# A nanobody against the helices and loops of SdhE

On the surface of SdhE, an FAD assembly factor from Alphaproteobacteria, short helices meet connecting loops in a mix of charged side chains, hydrophobic ones and exposed backbone. This is the ground our nanobody has to cover. Every structure and every effect on binding described here comes from computation, not experiment.

Target sequence: MTSEKLSNRARRLIYQASYTGMKETDLLLGHFAKVHLPDLNDNELDDFEALLKVGDPIIYAWVMEKEPVPMHYNTRVFQLIKKFKKI

Starting nanobody: QVQLQESGGGLVQPGGSLRLSCAASGSISRIYSTGWYRQVPGKERELVATILDHGITVFADSARGRFTISRGNAKNTVYLQMNNLKPEDTAVYYCWSKIDAGGYISTWGQGTQVTVSS

In silico complex, binder last:
């Protein structure tokens, strides 16, 4: 994967984040992905993809601090999402 | 194309147990996570329990210690074992999954009623 242009992986993840099935989470994750995925390295893209697999209702609960995020998912990418939500 | 079918709901007395099942069917490459959510009329759906890829489980505080979640031997089936049920557990229980079916999709079942009353 190169950082010089939007990769096919990043394009696919942006699409997948935008059509996840919950309105509030789709807007948050889709918009976050468009802004941030171009600048993420491969490890950070792995972390974002792992979050997509968790599922929107759970991500929402973690981001809104209704439930504690497990250590496995408490990554830099997750923290960026939390900061992005406050905007 | 993908369907989730819940089963196992019903009427039970306080202190009783129920086991809910969620079976996924259709063109499915992989199921990444499956969860149970519940809804009381007039309120938003709330998390009960989820089982994630690689076996991590997540529970709401109201369920922790009383409920367990597991994958069944039957293909694409997840169970919610609910013990020591309380009237506050009365709700429609929905199954939800994140699935690979040519992309990452989310889907909900149609719900199963659980009623805890004497």
């Amino acid at each position: 994967m190169t950082s010089e242009k939007l990769s096919n992986r990043a394009r696919r993840l942006i699409y997948q984040a935008s059509y996840t099935g919950m309105k509030e989470t789709d807007l948050l994750l889709g918009h976050f992905a468009k802004v941030h995925l171009p600048d993420l390295n491969d490890n950070e893209l792995d972390d974002f993809e792992a979050l997509l697999k968790v599922g929107d209702p759970i991500i929402y609960a973690w981001v809104m601090e209704k439930e504690p995020v497990p250590m496995h998912y408490n990554t830099r990418v997750f923290q960026l999402i939390k900061k992005f939500k406050k905007i | 194309q993908v369907q989730l079918q819940e089963s196992g709901g019903g009427l039970v007395q306080p202190g009783g147990s129920l086991r809910l099942s969620c079976a996924a069917s259709g063109s499915i490459s992989r199921i990444y996570s499956t969860g149970w959510y519940r809804q009381v009329p007039g309120k938003e759906r709330e998390l009960v329990a989820t089982i994630l890829d690689h076996g991590i489980t997540v529970f709401a505080d109201s369920a922790r210690g009383r409920f367990t979640i597991s994958r069944g031997n039957a293909k694409n089936t997840v169970y919610l074992q609910m013990n020591n049920l309380k009237p506050e557990d009365t709700a429609v229980y929905y199954c939800w999954s994140k699935i690979d079916a040519g992309g990452y999709i989310s889907t909900w079942g149609q719900g199963t009623q659980v009623t805890v009353s004497s």

Residues are numbered sequentially along each chain, not by an antibody scheme. Each candidate is built on the best design so far, called the parent. The first parent has no reliably modelled position on the target, so its residues have no contacts to report.

## The three binding loops

What happens with lysine in place of Tyr32 in CDR1 and serine in place of Ile56 in CDR2? The candidate is predicted to bind more weakly. Both substitutions remove hydrophobic surface, but without a dependable pose the cause stays open.

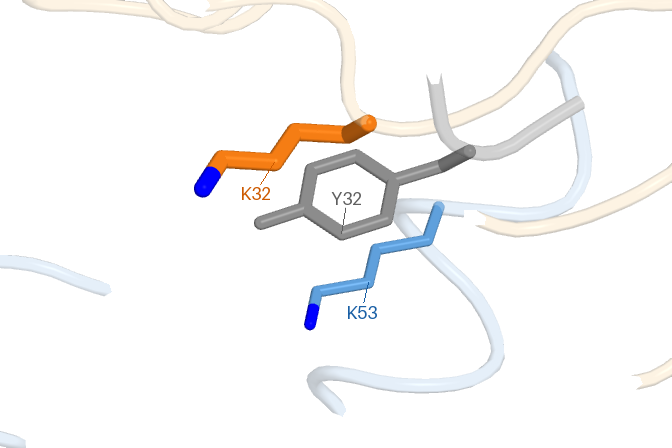
Lysine in place of Tyr32 with target Lys53; in the close-ups, old side chains are gray, new ones orange and target residues blue. In every panel, a dashed line is a polar contact in that particular model; the text goes by what most predictions agree on, which may be fewer bonds.

How about asparagine in place of Ser33 in CDR1, serine in place of Ile56 and glycine in place of Ser106 in CDR3? These are expected to hurt, and the nanobody's placement remains uncertain.

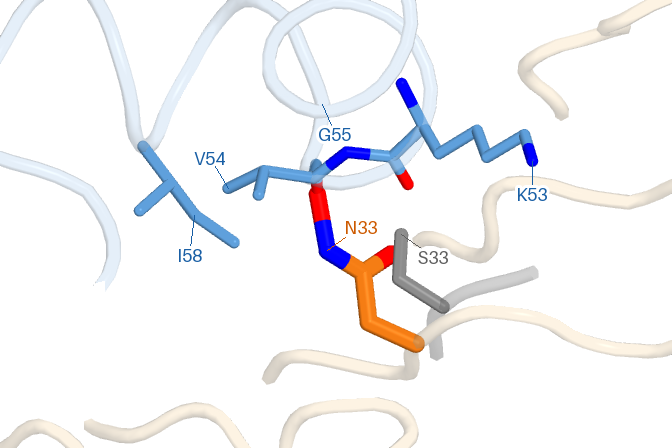
Asparagine in place of Ser33, with target Lys53, Val54, Gly55 and Ile58.

What do glycine in place of Ser33, alanine in place of Ile56 and glutamine in place of Tyr104 in CDR3 do? They are expected to reduce affinity. All three shrink the side chain, though there are no trustworthy contacts to link that to the result.

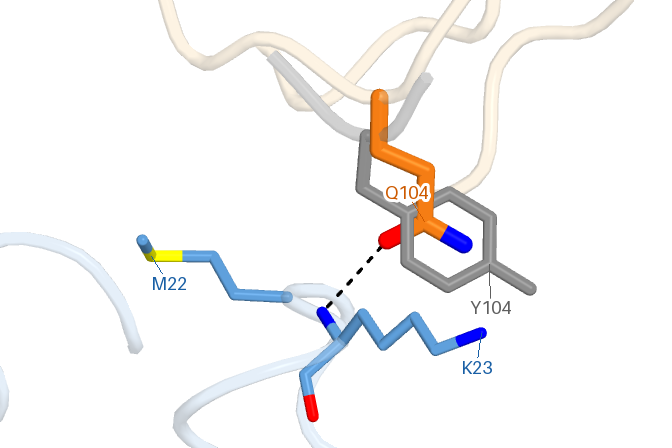
Glutamine in place of Tyr104, with target Met22 and Lys23 and the old binder laid onto the new pose.

What of aspartate in place of Tyr32 and glutamate in place of Tyr104? Trading these rings for acids is predicted to weaken binding, again with no settled pose.

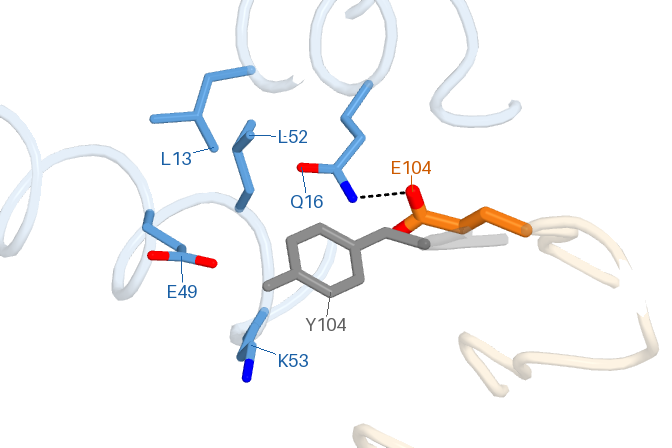
Glutamate in place of Tyr104, with target Leu13, Gln16, Glu49, Leu52 and Lys53.

How does the nanobody take serine in place of Tyr32 along with, in CDR2, serine in place of Thr50 and proline in place of Leu52? The combination is expected to hurt, and no clear binding mode emerges to say why.

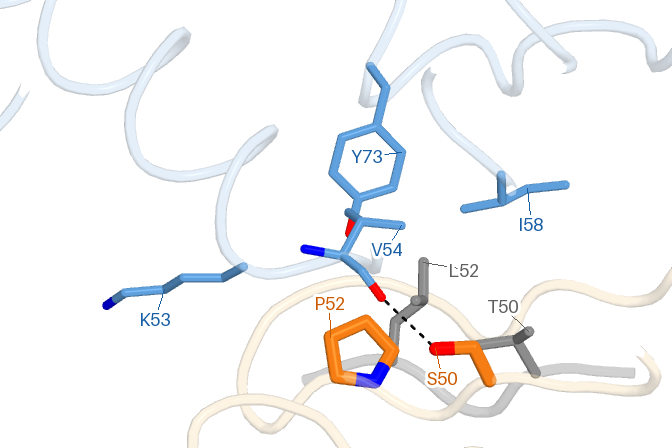
Proline in place of Leu52 and serine in place of Thr50, with target Lys53, Val54, Ile58 and Tyr73.

What follows from arginine in place of Ser33, isoleucine in place of Thr50 and tyrosine in place of Phe59 in CDR2? Predicted binding is weaker. These larger side chains also leave the pose unresolved, so the starting design remains the parent.

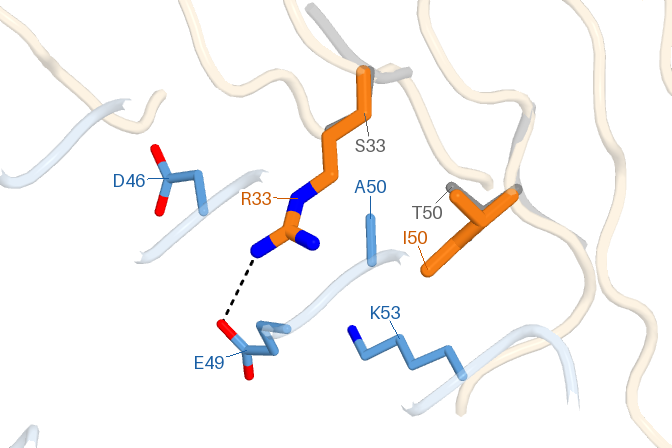
Arginine in place of Ser33 and isoleucine in place of Thr50, with target Asp46, Glu49, Ala50 and Lys53 and the old binder laid onto the new pose.

And alanine in place of Thr50, tryptophan in place of Tyr104 and phenylalanine in place of Ser106? This candidate is predicted to bind more tightly and becomes the parent, now with a credible pose. Trp104 lies against target Gln16, Glu49, Leu52 and Lys53, Phe106 against target Gly21 and Pro57, and Ala50 against target Ile58. Broad rings can cover both backbone and the carbon stems of polar side chains, which may anchor CDR3, although the three substitutions share the credit.

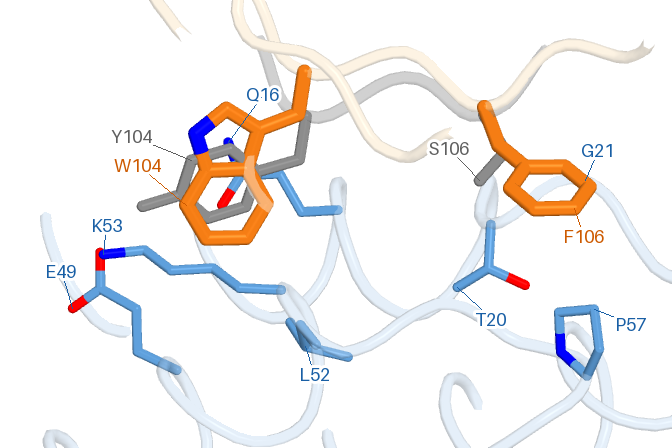
Tryptophan in place of Tyr104 and phenylalanine in place of Ser106, with target Gln16, Thr20, Gly21, Glu49, Leu52, Lys53 and Pro57.

## Around the target's Lys53 and Pro57

What comes of serine in place of Tyr32, serine in place of Ile56 and histidine in place of Phe106? In the parent, Tyr32 rests on target Lys53, Ile56 on Tyr73, and Phe106 on Gly21 and Pro57. The modelled interface deteriorates. Ser32 hydrogen-bonds to the backbone of target Lys53, and His106 to that of Thr20 and Asp56. However, Ser56 has no lasting contact, and the binder's Tyr37 and residue 106 both leave target Pro57. The new polar bonds probably fail to repay the lost packing.

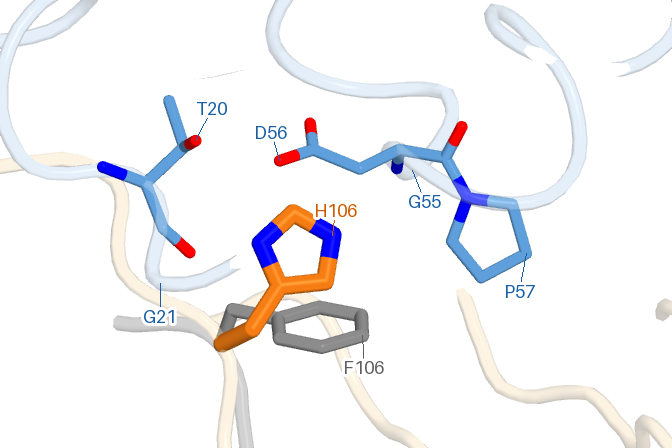
Histidine in place of Phe106, with target Thr20, Gly21, Gly55, Asp56 and Pro57.

What about lysine in place of Ser33 and alanine in place of Asp53 in CDR2? Ser33 touches target Val54 and hydrogen-bonds to the backbone of Lys53 and Val54, while the binder's Asp53 only grazes target Tyr73. The pair is expected to reduce affinity sharply, and the pose becomes unreliable. Lysine is the likelier cause, since a long chain would struggle to fit where serine sits so close to the backbone.

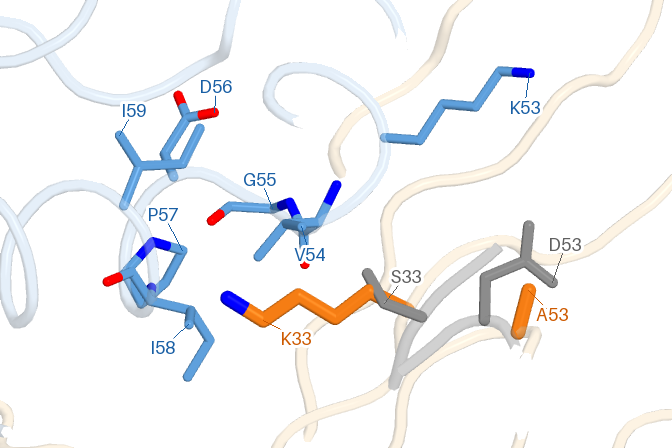
Lysine in place of Ser33 and alanine in place of Asp53, with target residues Lys53 through Ile59 and the variant laid onto the earlier pose.

Where do isoleucine in place of Val58 in CDR2 and leucine in place of Phe106 lead? The valine touches target Ile58, and the phenylalanine target Gly21 and Pro57. The modelled interface improves, and both are carried forward. The binder's Ile58 keeps that contact and also reaches target Trp62, while Leu106 meets target Met22, Asp56 and Pro57. In the framework, Tyr37 gains a hydrogen bond to the backbone of target Pro57, and Arg45 a salt bridge to target Glu24. A closer hydrophobic fit may be responsible, even though Ile56 slips off target Tyr73.

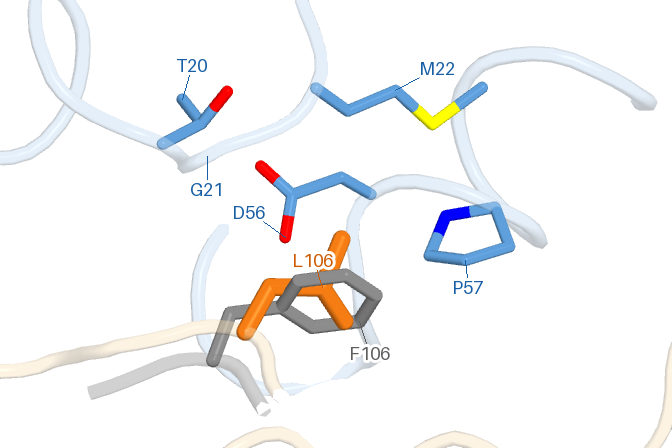
Leucine in place of Phe106, with target Thr20, Gly21, Met22, Asp56 and Pro57.

## CDR3 and the target's Thr20 loop

How does CDR3 respond to glutamine in place of Lys98, serine in place of Trp104 and histidine in place of Leu106? Lys98 touches target Gly55 and forms a salt bridge with Asp56. Trp104 spans target Leu13, Gln16, Glu49, Leu52 and Lys53, and Leu106 covers Met22, Asp56 and Pro57. Binding is predicted to be much weaker. Ser104 merely brushes target Gln16, His106 offers only a hydrogen bond to the Thr20 backbone, and Gln98 shifts to target Leu52 and Lys53. Losing a charge pair and so much packing at once plausibly explains the drop.

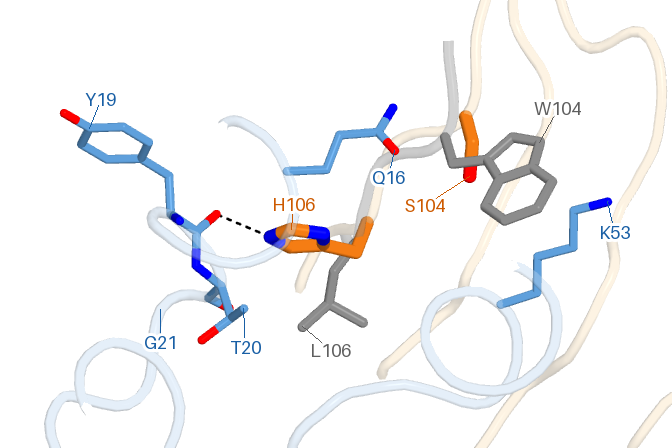
Histidine in place of Leu106 and serine in place of Trp104, with target Gln16, Tyr19, Thr20, Gly21 and Lys53 and the old binder laid onto the new pose.

What is the effect of phenylalanine in place of Tyr32, glutamate in place of Gly103 in CDR3 and phenylalanine in place of Leu106? Tyr32 leans on target Lys53, Gly103 has no regular partner, and Leu106 sits on target Met22, Asp56 and Pro57. The set is expected to enhance affinity, making this the parent. Phe32 keeps the Lys53 contact without a hydroxyl, and Glu103 hydrogen-bonds to target Tyr15. Phe106 retains leucine's partners, adding target Gly21 and a backbone-to-backbone hydrogen bond with Thr20, whose backbone Lys98 now bonds to as well. CDR3 seems better seated on this loop.

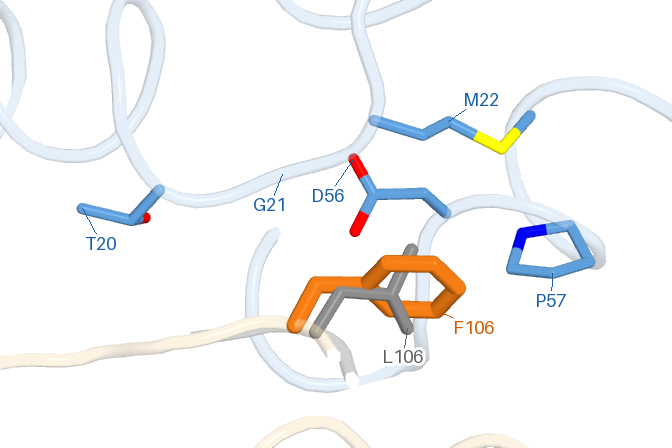
Phenylalanine in place of Leu106, with target Thr20, Gly21, Met22, Asp56 and Pro57.

What if we put glycine in place of Phe32 and lysine in place of Phe106? The first ring lies on target Lys53, the second across Gly21, Met22, Asp56 and Pro57. This is expected to hurt badly, and no dependable pose remains. Glycine leaves no side chain for packing and may loosen CDR1, but its effect cannot be separated from the lysine's.

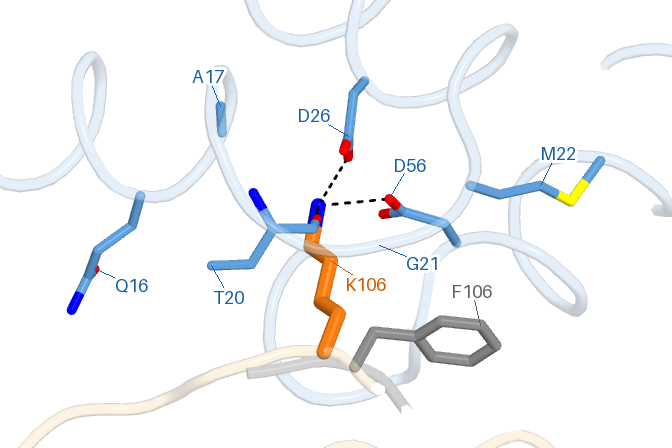
Lysine in place of Phe106, with target Gln16, Ala17, Thr20, Gly21, Met22, Asp26 and Asp56.

## The target's Val54 to Trp62 stretch and its neighbours

How do isoleucine in place of Ser33, valine in place of Ala50 and leucine in place of Ile58 fare? Ser33 bonds to the backbone of target Lys53 and Val54, Ala50 touches target Ile58, and the binder's Ile58 meets target Ile58 and Trp62. The candidate is predicted to bind far more weakly, and its placement becomes uncertain. Isoleucine lacks serine's hydroxyl, and branched side chains at 33 and 50 may crowd a close fit.

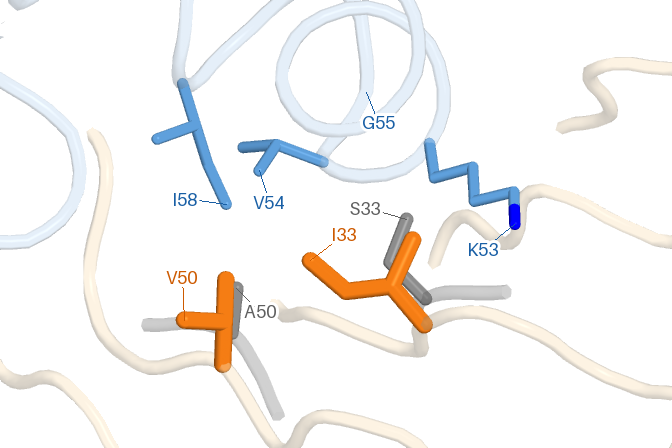
Isoleucine in place of Ser33 and valine in place of Ala50, with target Lys53, Val54, Gly55 and Ile58.

What changes with methionine in place of Phe32, glutamine in place of Lys98 and leucine in place of Phe106? Phe32 contacts target Lys53, Lys98 bonds to Thr20 and pairs with Asp56, and Phe106 covers Gly21, Met22, Asp56 and Pro57. The modelled interface deteriorates severely. Met32 still touches target Lys53, but Gln98 turns to the backbone of target Leu52, and Leu106 lets go of Met22 and Asp56. Since leucine served in an earlier parent, suspicion falls on glutamine, which cannot form the salt bridge.

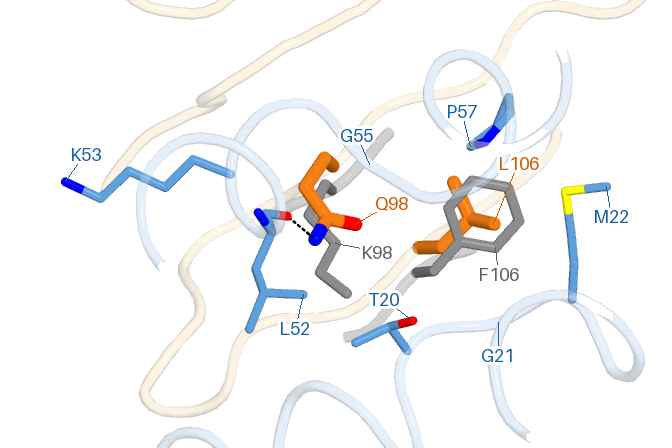
Leucine in place of Phe106 and glutamine in place of Lys98, with target Thr20, Gly21, Met22, Leu52, Lys53, Gly55 and Pro57.

What results from valine in place of Glu103 and arginine in place of Phe106? Glu103 hydrogen-bonds to target Tyr15, and Phe106 has its backbone bond to Thr20 and its packing from Gly21 to Pro57. These substitutions are expected to help, and both are kept. Val103 makes no stable contact, while Arg106 lies along target Gly21 and Asp56 and forms a salt bridge with the latter. The binder's Tyr37 regains its bond to target Pro57, and its Leu52 reaches target Trp62. Arginine's flat, charged tip may combine packing with charge pairing, though removing the glutamate could also contribute.

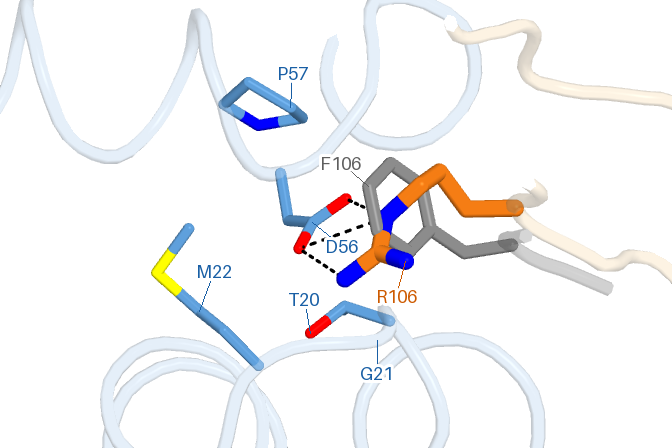
Arginine in place of Phe106, with target Thr20, Gly21, Met22, Asp56 and Pro57.

## The target's Glu49 and Tyr73 patches

What happens given isoleucine in place of Ser33, histidine in place of Ile56 and aspartate in place of Trp104? Ser33 holds the backbone of target Lys53 and Val54, Ile56 rests on His72 and Tyr73, and Trp104 covers Gln16, Glu49, Leu52 and Lys53. A large loss of affinity is predicted, with no reliable pose left. Aspartate would put a small acid near target Glu49 where a broad ring had been, and losing serine's hydroxyl probably compounds the damage.

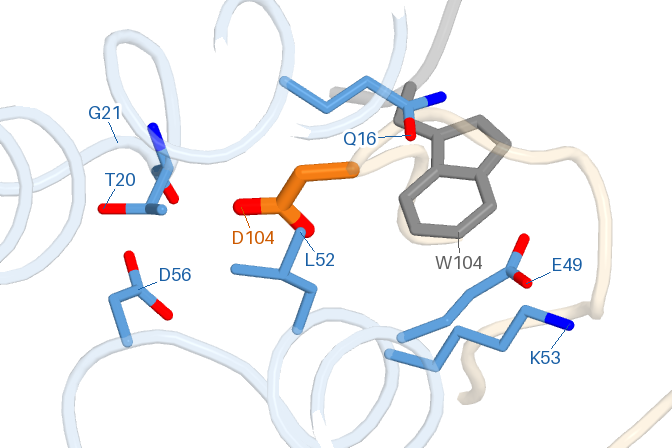
Aspartate in place of Trp104, with target Gln16, Thr20, Gly21, Glu49, Leu52, Lys53 and Asp56.

How does CDR2 take proline in place of Leu52 and proline in place of Phe59? The leucine nestles against target Val54, Trp62 and Tyr73, whereas Phe59 hardly reaches Glu67. The candidate is predicted to bind more weakly. Pro52 only skims target Ile58, Pro59 stays marginal, and the binder's Ile56 loses target Tyr73. Proline probably lacks leucine's reach, and either ring may distort the backbone.

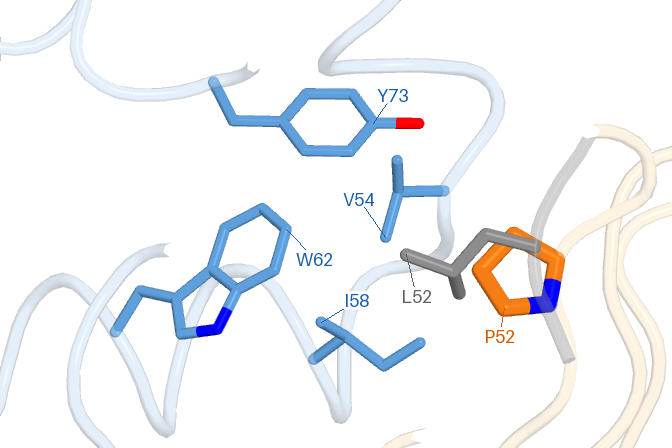
Proline in place of Leu52, with target Val54, Ile58, Trp62 and Tyr73.

## What this surface asks of a binder

The best design is the candidate that introduced Val103 and Arg106, and it also carries Phe32, Ala50, Ile58 and Trp104. It has a confidently modelled interface and is predicted to bind far more tightly than the starting nanobody.

Final nanobody: QVQLQESGGGLVQPGGSLRLSCAASGSISRIFSTGWYRQVPGKERELVAAILDHGITIFADSARGRFTISRGNAKNTVYLQMNNLKPEDTAVYYCWSKIDAGVWIRTWGQGTQVTVSS

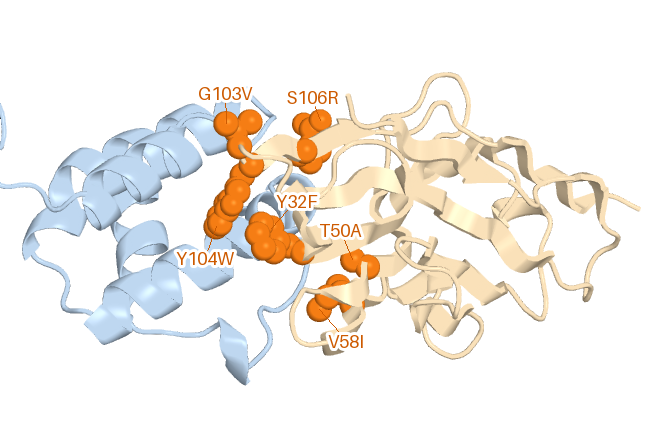
The whole final complex, with the target pale blue, the binder pale orange and side chains that differ from the start as orange spheres.

Because substitutions always came in groups, the lessons for single positions are inferences. In CDR3, the predictions favor tryptophan at 104 over the target's Gln16, Glu49, Leu52 and Lys53, and lysine at 98 near target Gly55. Position 106, facing target Gly21 and Asp56, accepts phenylalanine, leucine or arginine. Candidates with histidine or lysine there fared worse, so positive charge alone seems insufficient.

Close to the target's Lys53 to Ile58 stretch, they favor an aromatic ring at 32, a backbone-bonding serine at 33 and a small alanine at 50. The binder's Leu52, Ile56 and Ile58 supply branched hydrophobic side chains for the patch formed by target Val54, Trp62, Pro70, His72 and Tyr73, while its Tyr37, Trp96 and Trp108 gather around target Pro57.

The predictions argue against bulk at 33, glutamine at 98, small or acidic residues at 104, proline at 52, and giving up hydrophobic packing merely to gain hydrogen bonds.